Minibinder design against a winged helix DNA-binding protein

The target was a winged helix DNA-binding protein from Actinomycetota, possibly just one domain of it. The site lay mostly on helices and mixed nonpolar patches with charged side chains. All structures and binding effects described here came from computation, not from experiment.

Target sequence: MGPLDAPTRDWAAELGLPADVGILARLVRLQLLLQRVLDDIAGTAGVSAADYLVLAVVRRSPDQRATPGRICEILDRTSGGMSLALDRLEKAGWLRRSADPDDRRRVVVELTPEGLAVATRVNADLHAWEESLGLSDAQQRTTARVVDQLLAAFESTAAGPAPA

Starting binder, 87 residues: SQAAEYKRQQGEVQELAGDPEAFMKAIREHGAILEKKAAAGERLTAHEQAFLNFYRQMIAKGKSDEEIMAVFRKHPNIIIEVVIKAR

In silico complex, binder last:
Amino acid sequence: MGPLDAPTRDWAAELGLPADVGILARLVRLQLLLQRVLDDIAGTAGVSAADYLVLAVVRRSPDQRATPGRICEILDRTSGGMSLALDRLEKAGWLRRSADPDDRRRVVVELTPEGLAVATRVNADLHAWEESLGLSDAQQRTTARVVDQLLAAFESTAAGPAPA
Amino acid sequence: SQAAEYKRQQGEVQELAGDPEAFMKAIREHGAILEKKAAAGERLTAHEQAFLNFYRQMIAKGKSDEEIMAVFRKHPNIIIEVVIKAR
């Protein structure tokens, strides 16, 4: 029996939250649990979860290149915080900045071979953890559909950056 | 480097996985340790949680030792500390 086959628990009551919290208490709990997983797994590779996400965005970007502005947009981060993260990751030897070949006034971020290895390791471990949850293919599709609906609702009200 | 150390540890996982008796023994011993931690209410890391999740699922489904080892061979990073300790 997979985790989604069990009777639905009242997570709001178990967390001691008001009965009328709707979906937000559940989403906050999921965010906290997911953050812990990201911290644990990225930490085994010697990278913070926040810095891993920068590497992950670049890794998934076309040609494994992204501008700092695009990374900020995807991760909903300030330009100042992004500059500090890029400085750390470049000092670690995991990414580099260079001129955009199509517009030399623009900076492009790329992964070094070492950075690609770190991002790939953490990504593989995250997928293994996700697989360990025991969701069937049907459960995964249903969950993804519901999450996509929530993302669409959040994006339309927040006017935030579109997902890549 | 972190990448070089990680690759070396994966090689150690591969070496132990080539000895089924030792591999399955290490898996069972770690499973027992993690069950004890969970029963005591101790927090498990994400790797420990993934290990215990897989282990419990396999036991519940009545999987053979060979089938259990096959799961962990596919996910060596989950067992890397277990493999290192077993040596």

The starting binder lay across two stretches of the target, Arg36 to Thr44 and Arg121 to Ser132. Its helix 3 supplied most contacts, with others from helices 1 and 5 and two loops. Each candidate was built on and compared with the baseline, the best design up to that point.

Candidate 1. It seemed that Ala46 to Gln with Ile78 to His was highly unfavorable to predicted binding. The binder's Ala46, in helix 3, had nestled against target Val37, Asp40 and Ile41, with a backbone hydrogen bond to Asp40. Its Ile78, in helix 5, had only grazed target Ala128. The variant could not be placed reliably. Glutamine may have been too bulky for alanine's niche, but the two mutations were not separated, and both were dropped.

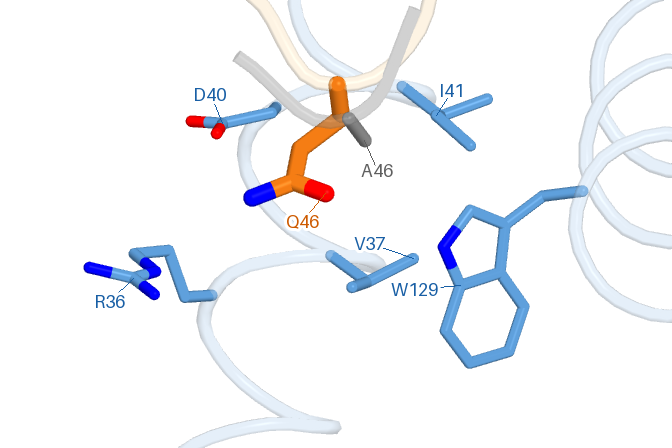
Binder Ala46 to Gln near target Val37, Asp40 and Ile41, with the old side chain gray, the new one orange and target residues blue. Here and below, any dashes link polar atoms that lie close in one sampled model; the description keeps to bonds found in a majority of the models.

Candidate 2. Once Gln49 was changed to Glu, the modelled interaction stayed about as strong as in the baseline. In helix 3, the glutamine had brushed target Trp129. Glutamate formed a salt bridge with target Arg36, which also gained a hydrogen bond from the backbone of binder Leu44. Water may have competed well enough to cancel the benefit of these polar contacts. Gln49 stayed.

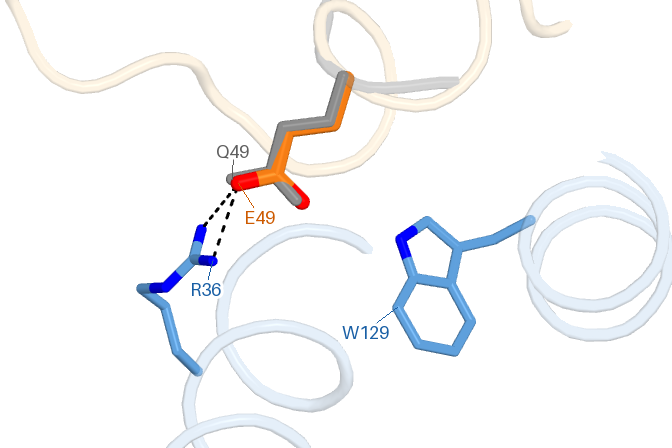
Binder Gln49 to Glu, with target Arg36 and Trp129.

Candidate 3. For the Gln2 to Glu variant, predicted affinity held steady. Near the start of helix 1, the glutamine had lightly touched target Thr44, Ala45 and Gly46, and glutamate merely grazed Ala45. Neither polar side chain had much grip, which probably explained the tie. The baseline was unchanged.

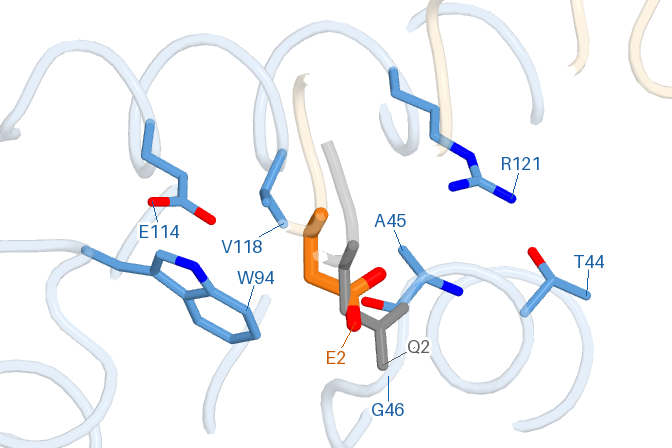
Binder Gln2 to Glu, with target Thr44, Ala45, Gly46 and Arg121.

Candidate 4. Gln2 to His with Gln57 to Asn appeared inconsequential for computed binding. His2 hydrogen-bonded to the backbone of target Ala45 and rested on target Gly46. In helix 3, the shorter Asn57 lost glutamine's hydrogen bond to the backbone of target Ser132 and only skimmed target Met1 and Gly2. A gain and a loss may have cancelled, or both may have been minor. Neither mutation was kept.

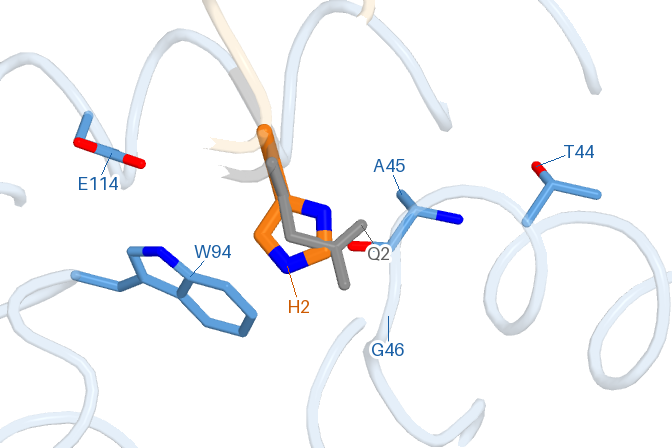
Binder Gln2 to His, with target Thr44, Ala45 and Gly46.

Candidate 5. With Gln2 changed to Phe, the predicted interaction was strengthened. Where glutamine had made glancing contacts, the ring packed against target Ala45, Ala117, Val118 and Arg121. The backbone of binder Phe2 and Ala3 hydrogen-bonded to target Glu114, as did binder Ser1, and binder His47 picked up contact with target Ile41. The ring probably anchored helix 1 by burying a largely nonpolar patch. This became the baseline.

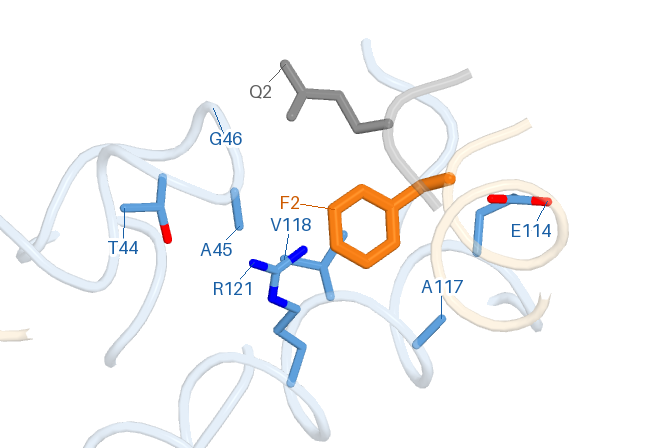
Binder Gln2 to Phe, with target Ala45, Glu114, Ala117, Val118 and Arg121.

Candidate 6. For the variant with Ala3 to Ser and Lys63 to Leu, predicted affinity improved. Ser3 kept the backbone hydrogen bond to target Glu114 and added another through its hydroxyl, a good partner for a carboxylate. Position 63, in a loop, had no lasting target contact before or after. Binder Glu81 gained packing on target Thr44 and a salt bridge with Arg121, while binder Phe54 and Ile78 came off target Ala128. Serine offered the more direct explanation, but it was not tested alone. Both mutations were carried forward.

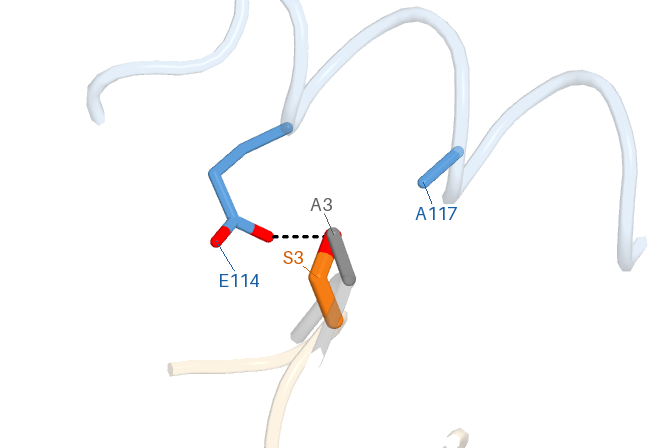
Binder Ala3 to Ser, with target Glu114 and Ala117.

Candidate 7. It seemed that Ala50 to Tyr with Phe54 to Tyr was strongly unfavorable to modelled binding. In helix 3, Ala50 had lain against target Trp129, and Phe54 against target Glu131 and Ser132. No dependable binding arrangement emerged for the variant. Replacing a methyl with a whole ring was the likelier source of crowding, though the extra hydroxyl at 54 could have contributed. Both were discarded.

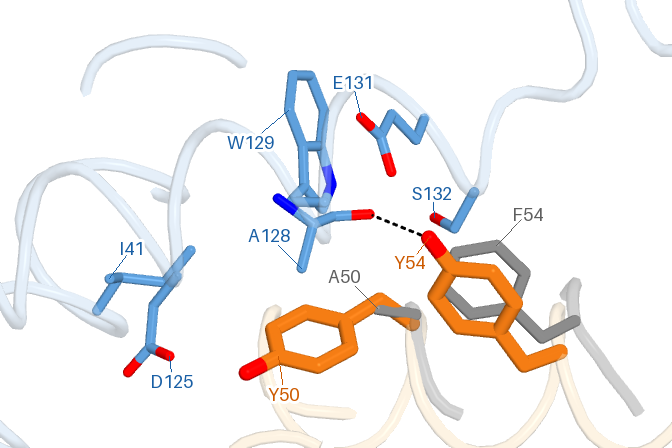
Binder Phe54 to Tyr and Ala50 to Tyr, with target Ala128, Trp129, Glu131 and Ser132.

Candidate 8. Once His30 was changed to Asn, the computed interaction grew stronger. Neither residue at this helix 2 position kept up any contact with the target, so the contacts did not explain the gain. An effect on the binder's own fold was possible. Asn30 joined the baseline.

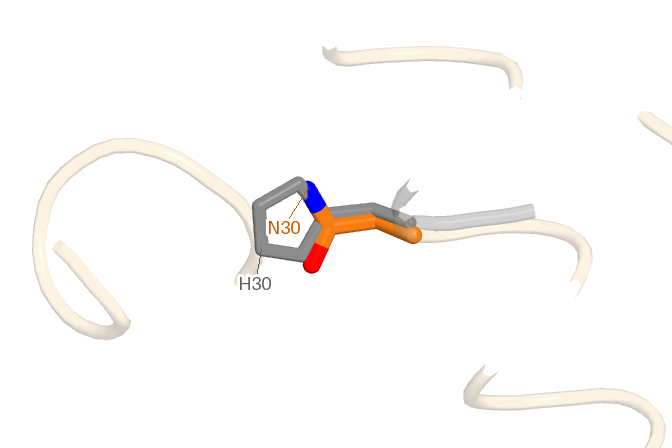
Binder His30 to Asn, with no target residue near enough to draw.

Candidate 9. For the Ala46 to Leu variant, predicted affinity declined sharply. Leucine still touched target Val37, Asp40 and Ile41 and also reached Trp129, while binder Ile78 regained target Ala128. However, the backbone hydrogen bond to Asp40 disappeared. Binder Arg43 lost its packing on target Arg36 and its salt bridge with Asp40, and binder His47 left target Ile41. The larger side chain probably wedged the surfaces apart, as glutamine may have done in candidate 1. Ala46 stayed.

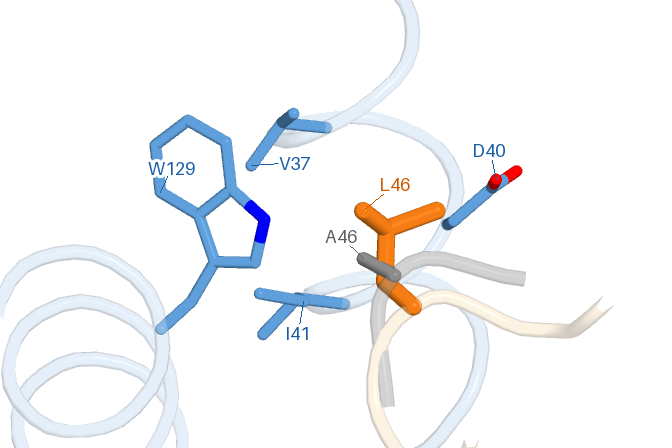
Binder Ala46 to Leu, with target Val37, Asp40, Ile41 and Trp129.

Candidate 10. Asn77 to Tyr appeared very unfavorable to predicted binding. In helix 5, asparagine had packed against target Arg121 and Asp125 and hydrogen-bonded to Asp125. Tyrosine kept the packing without the bond, and binder Tyr6 lost contact with Arg121. The ring was probably too long to replace a compact amide between these charged residues. It was not adopted.

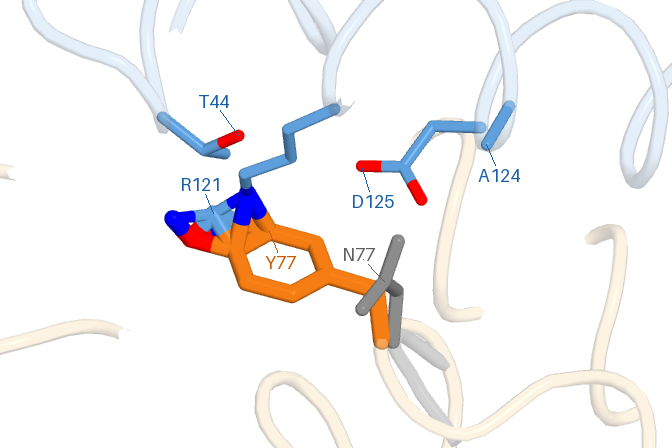
Binder Asn77 to Tyr, with target Arg121, Ala124 and Asp125.

Candidate 11. Once Phe2 to Gln and Ser3 to Ala restored the starting residues, the modelled interaction was severely undermined. Gln2 only brushed target Ala45 and Gly46, abandoning the patch that the ring had covered. Binder positions 1 and 3 lost their hydrogen bonds to target Glu114, and binder Asn77 lost its packing on target Arg121. This supported a role for the tip of helix 1 as an anchor, without separating the two mutations. Phe2 and Ser3 remained.

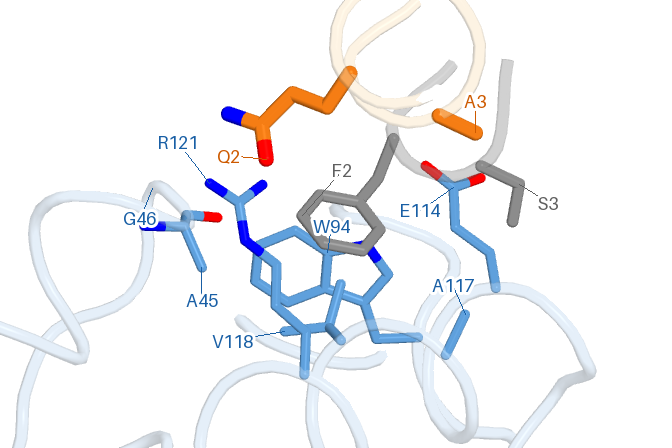
Binder Phe2 to Gln and Ser3 to Ala, with target Ala45, Glu114, Ala117, Val118 and Arg121.

Candidate 12. For the Leu44 to Ile variant, computed affinity was essentially unchanged. In the loop before helix 3, leucine had skimmed target Asp40, and isoleucine skimmed Arg36 and Asp40. Swapping similar nonpolar side chains at the rim of the interface evidently mattered little. Leu44 stayed.

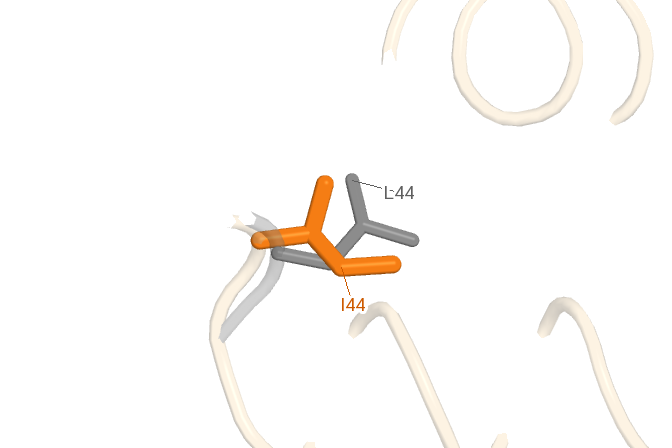
Binder Leu44 to Ile, with no target residue close enough to be shown.

Candidate 13. It seemed that Glu81 to Asp was highly unfavorable to predicted binding. This helix 5 residue kept its packing on target Thr44 and its salt bridge with Arg121, but the shorter side chain put its negative charge near target Asp125. Binder His47 also lost its contact with Thr44 and its hydrogen bond to Asp125. Glutamate's extra carbon probably let it reach the arginine while avoiding repulsion. The baseline kept Glu81.

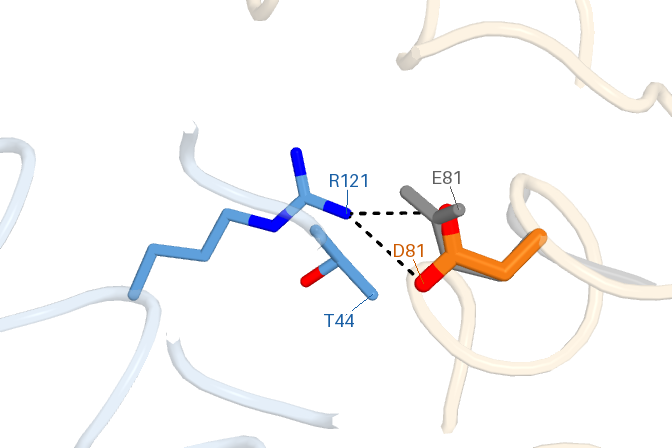
Binder Glu81 to Asp, with target Thr44 and Arg121.

Candidate 14. With Gln57 changed to His and Asn77 to Gln, the predicted interaction was greatly weakened. His57 preserved the hydrogen bond to the backbone of target Ser132. Gln77 still packed on target Arg121 and Asp125, but its hydrogen bond moved from the aspartate to the arginine. Binder Glu81 lost its salt bridge with Arg121, and binder His47 its packing on Asp125. The longer amide was the likelier cause, since tyrosine had also lost the Asp125 bond, but it was not isolated. Neither mutation was retained.

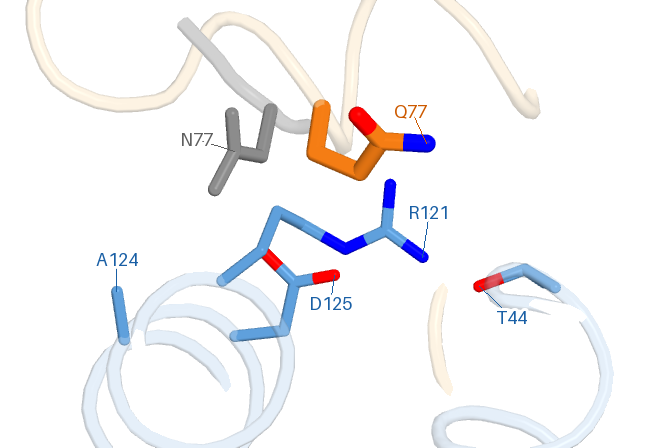
Binder Asn77 to Gln, with target Arg121, Ala124 and Asp125.

Candidate 15. For the Phe2 to Tyr variant, modelled affinity declined. Tyrosine covered the same target residues, Ala45, Ala117, Val118 and Arg121, and added a hydrogen bond to Arg121. The contacts alone did not account for the drop, though drawing a hydroxyl out of water may have cost more than the bond returned. Phe2 stayed.

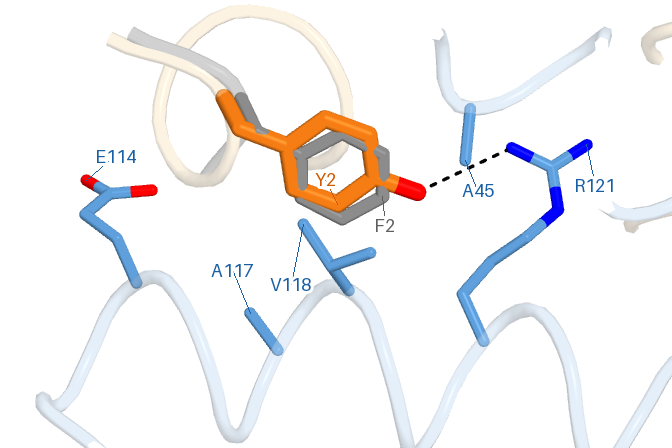
Binder Phe2 to Tyr, with target Ala45, Ala117, Val118 and Arg121.

Candidate 16. Ala50 to Lys appeared strongly unfavorable to computed binding. Alanine had sat against target Trp129, whereas the lysine variant found no reliable placement. Together with candidate 7, this suggested that the spot had little room for a large side chain, and burying a charge may have added to the cost. The mutation was dropped.

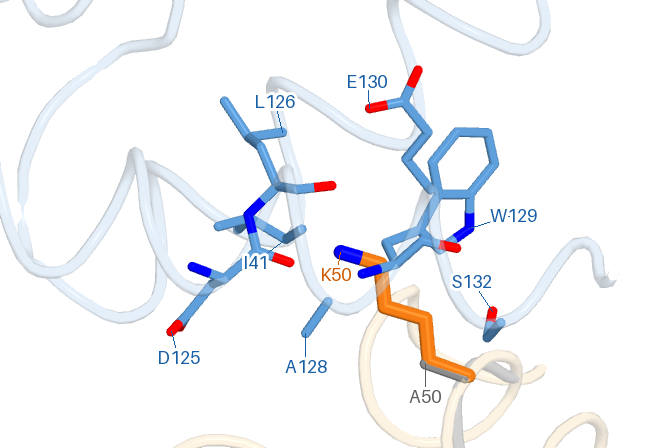
Binder Ala50 to Lys, laid onto the baseline's pose, with target Ile41, Asp125 and Trp129.

The best design overall was candidate 8, carrying Gln2 to Phe, Ala3 to Ser, His30 to Asn and Lys63 to Leu. It was predicted to bind far better than the starting binder, and its interface was modelled with confidence.

Final binder: SFSAEYKRQQGEVQELAGDPEAFMKAIRENGAILEKKAAAGERLTAHEQAFLNFYRQMIAKGLSDEEIMAVFRKHPNIIIEVVIKAR

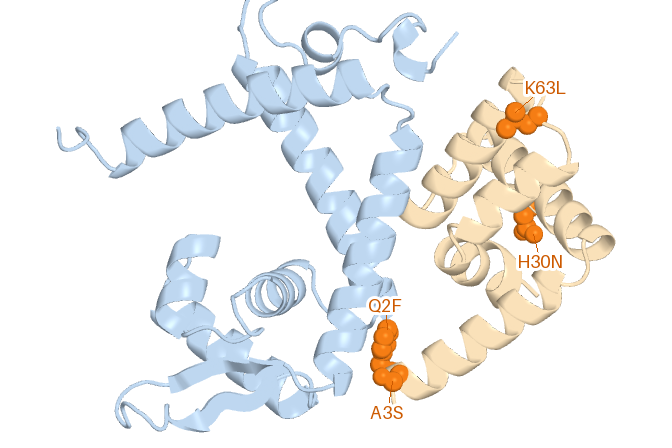
The final complex, with the target pale blue, the binder pale orange and side chains that differ from the start as orange spheres.

At binder position 2, the predictions favored a nonpolar ring over target Ala45, Ala117, Val118 and Arg121, with phenylalanine preferred to tyrosine and glutamine. Beside it, Ser1 and Ser3 supplied hydrogen bonds to target Glu114. Along helix 3 they favored small side chains: Ala46 against target Val37, Asp40 and Ile41, and Ala50 against Trp129. Around target Arg121 and Asp125 they favored polar residues of matching length, with binder Asn77 and His47 bonding to the aspartate and Glu81 pairing with the arginine.

The binder's Tyr6, Arg43, Asn53, Phe54, Gln57 and His75 completed the interface, though none was mutated alone. Asn30 was favored for reasons that remained unclear. The changes to avoid, by these predictions, were bulk at 46 or 50, a longer side chain at 77 and a shorter acid at 81. An added salt bridge or hydrogen bond did not by itself ensure better predicted binding.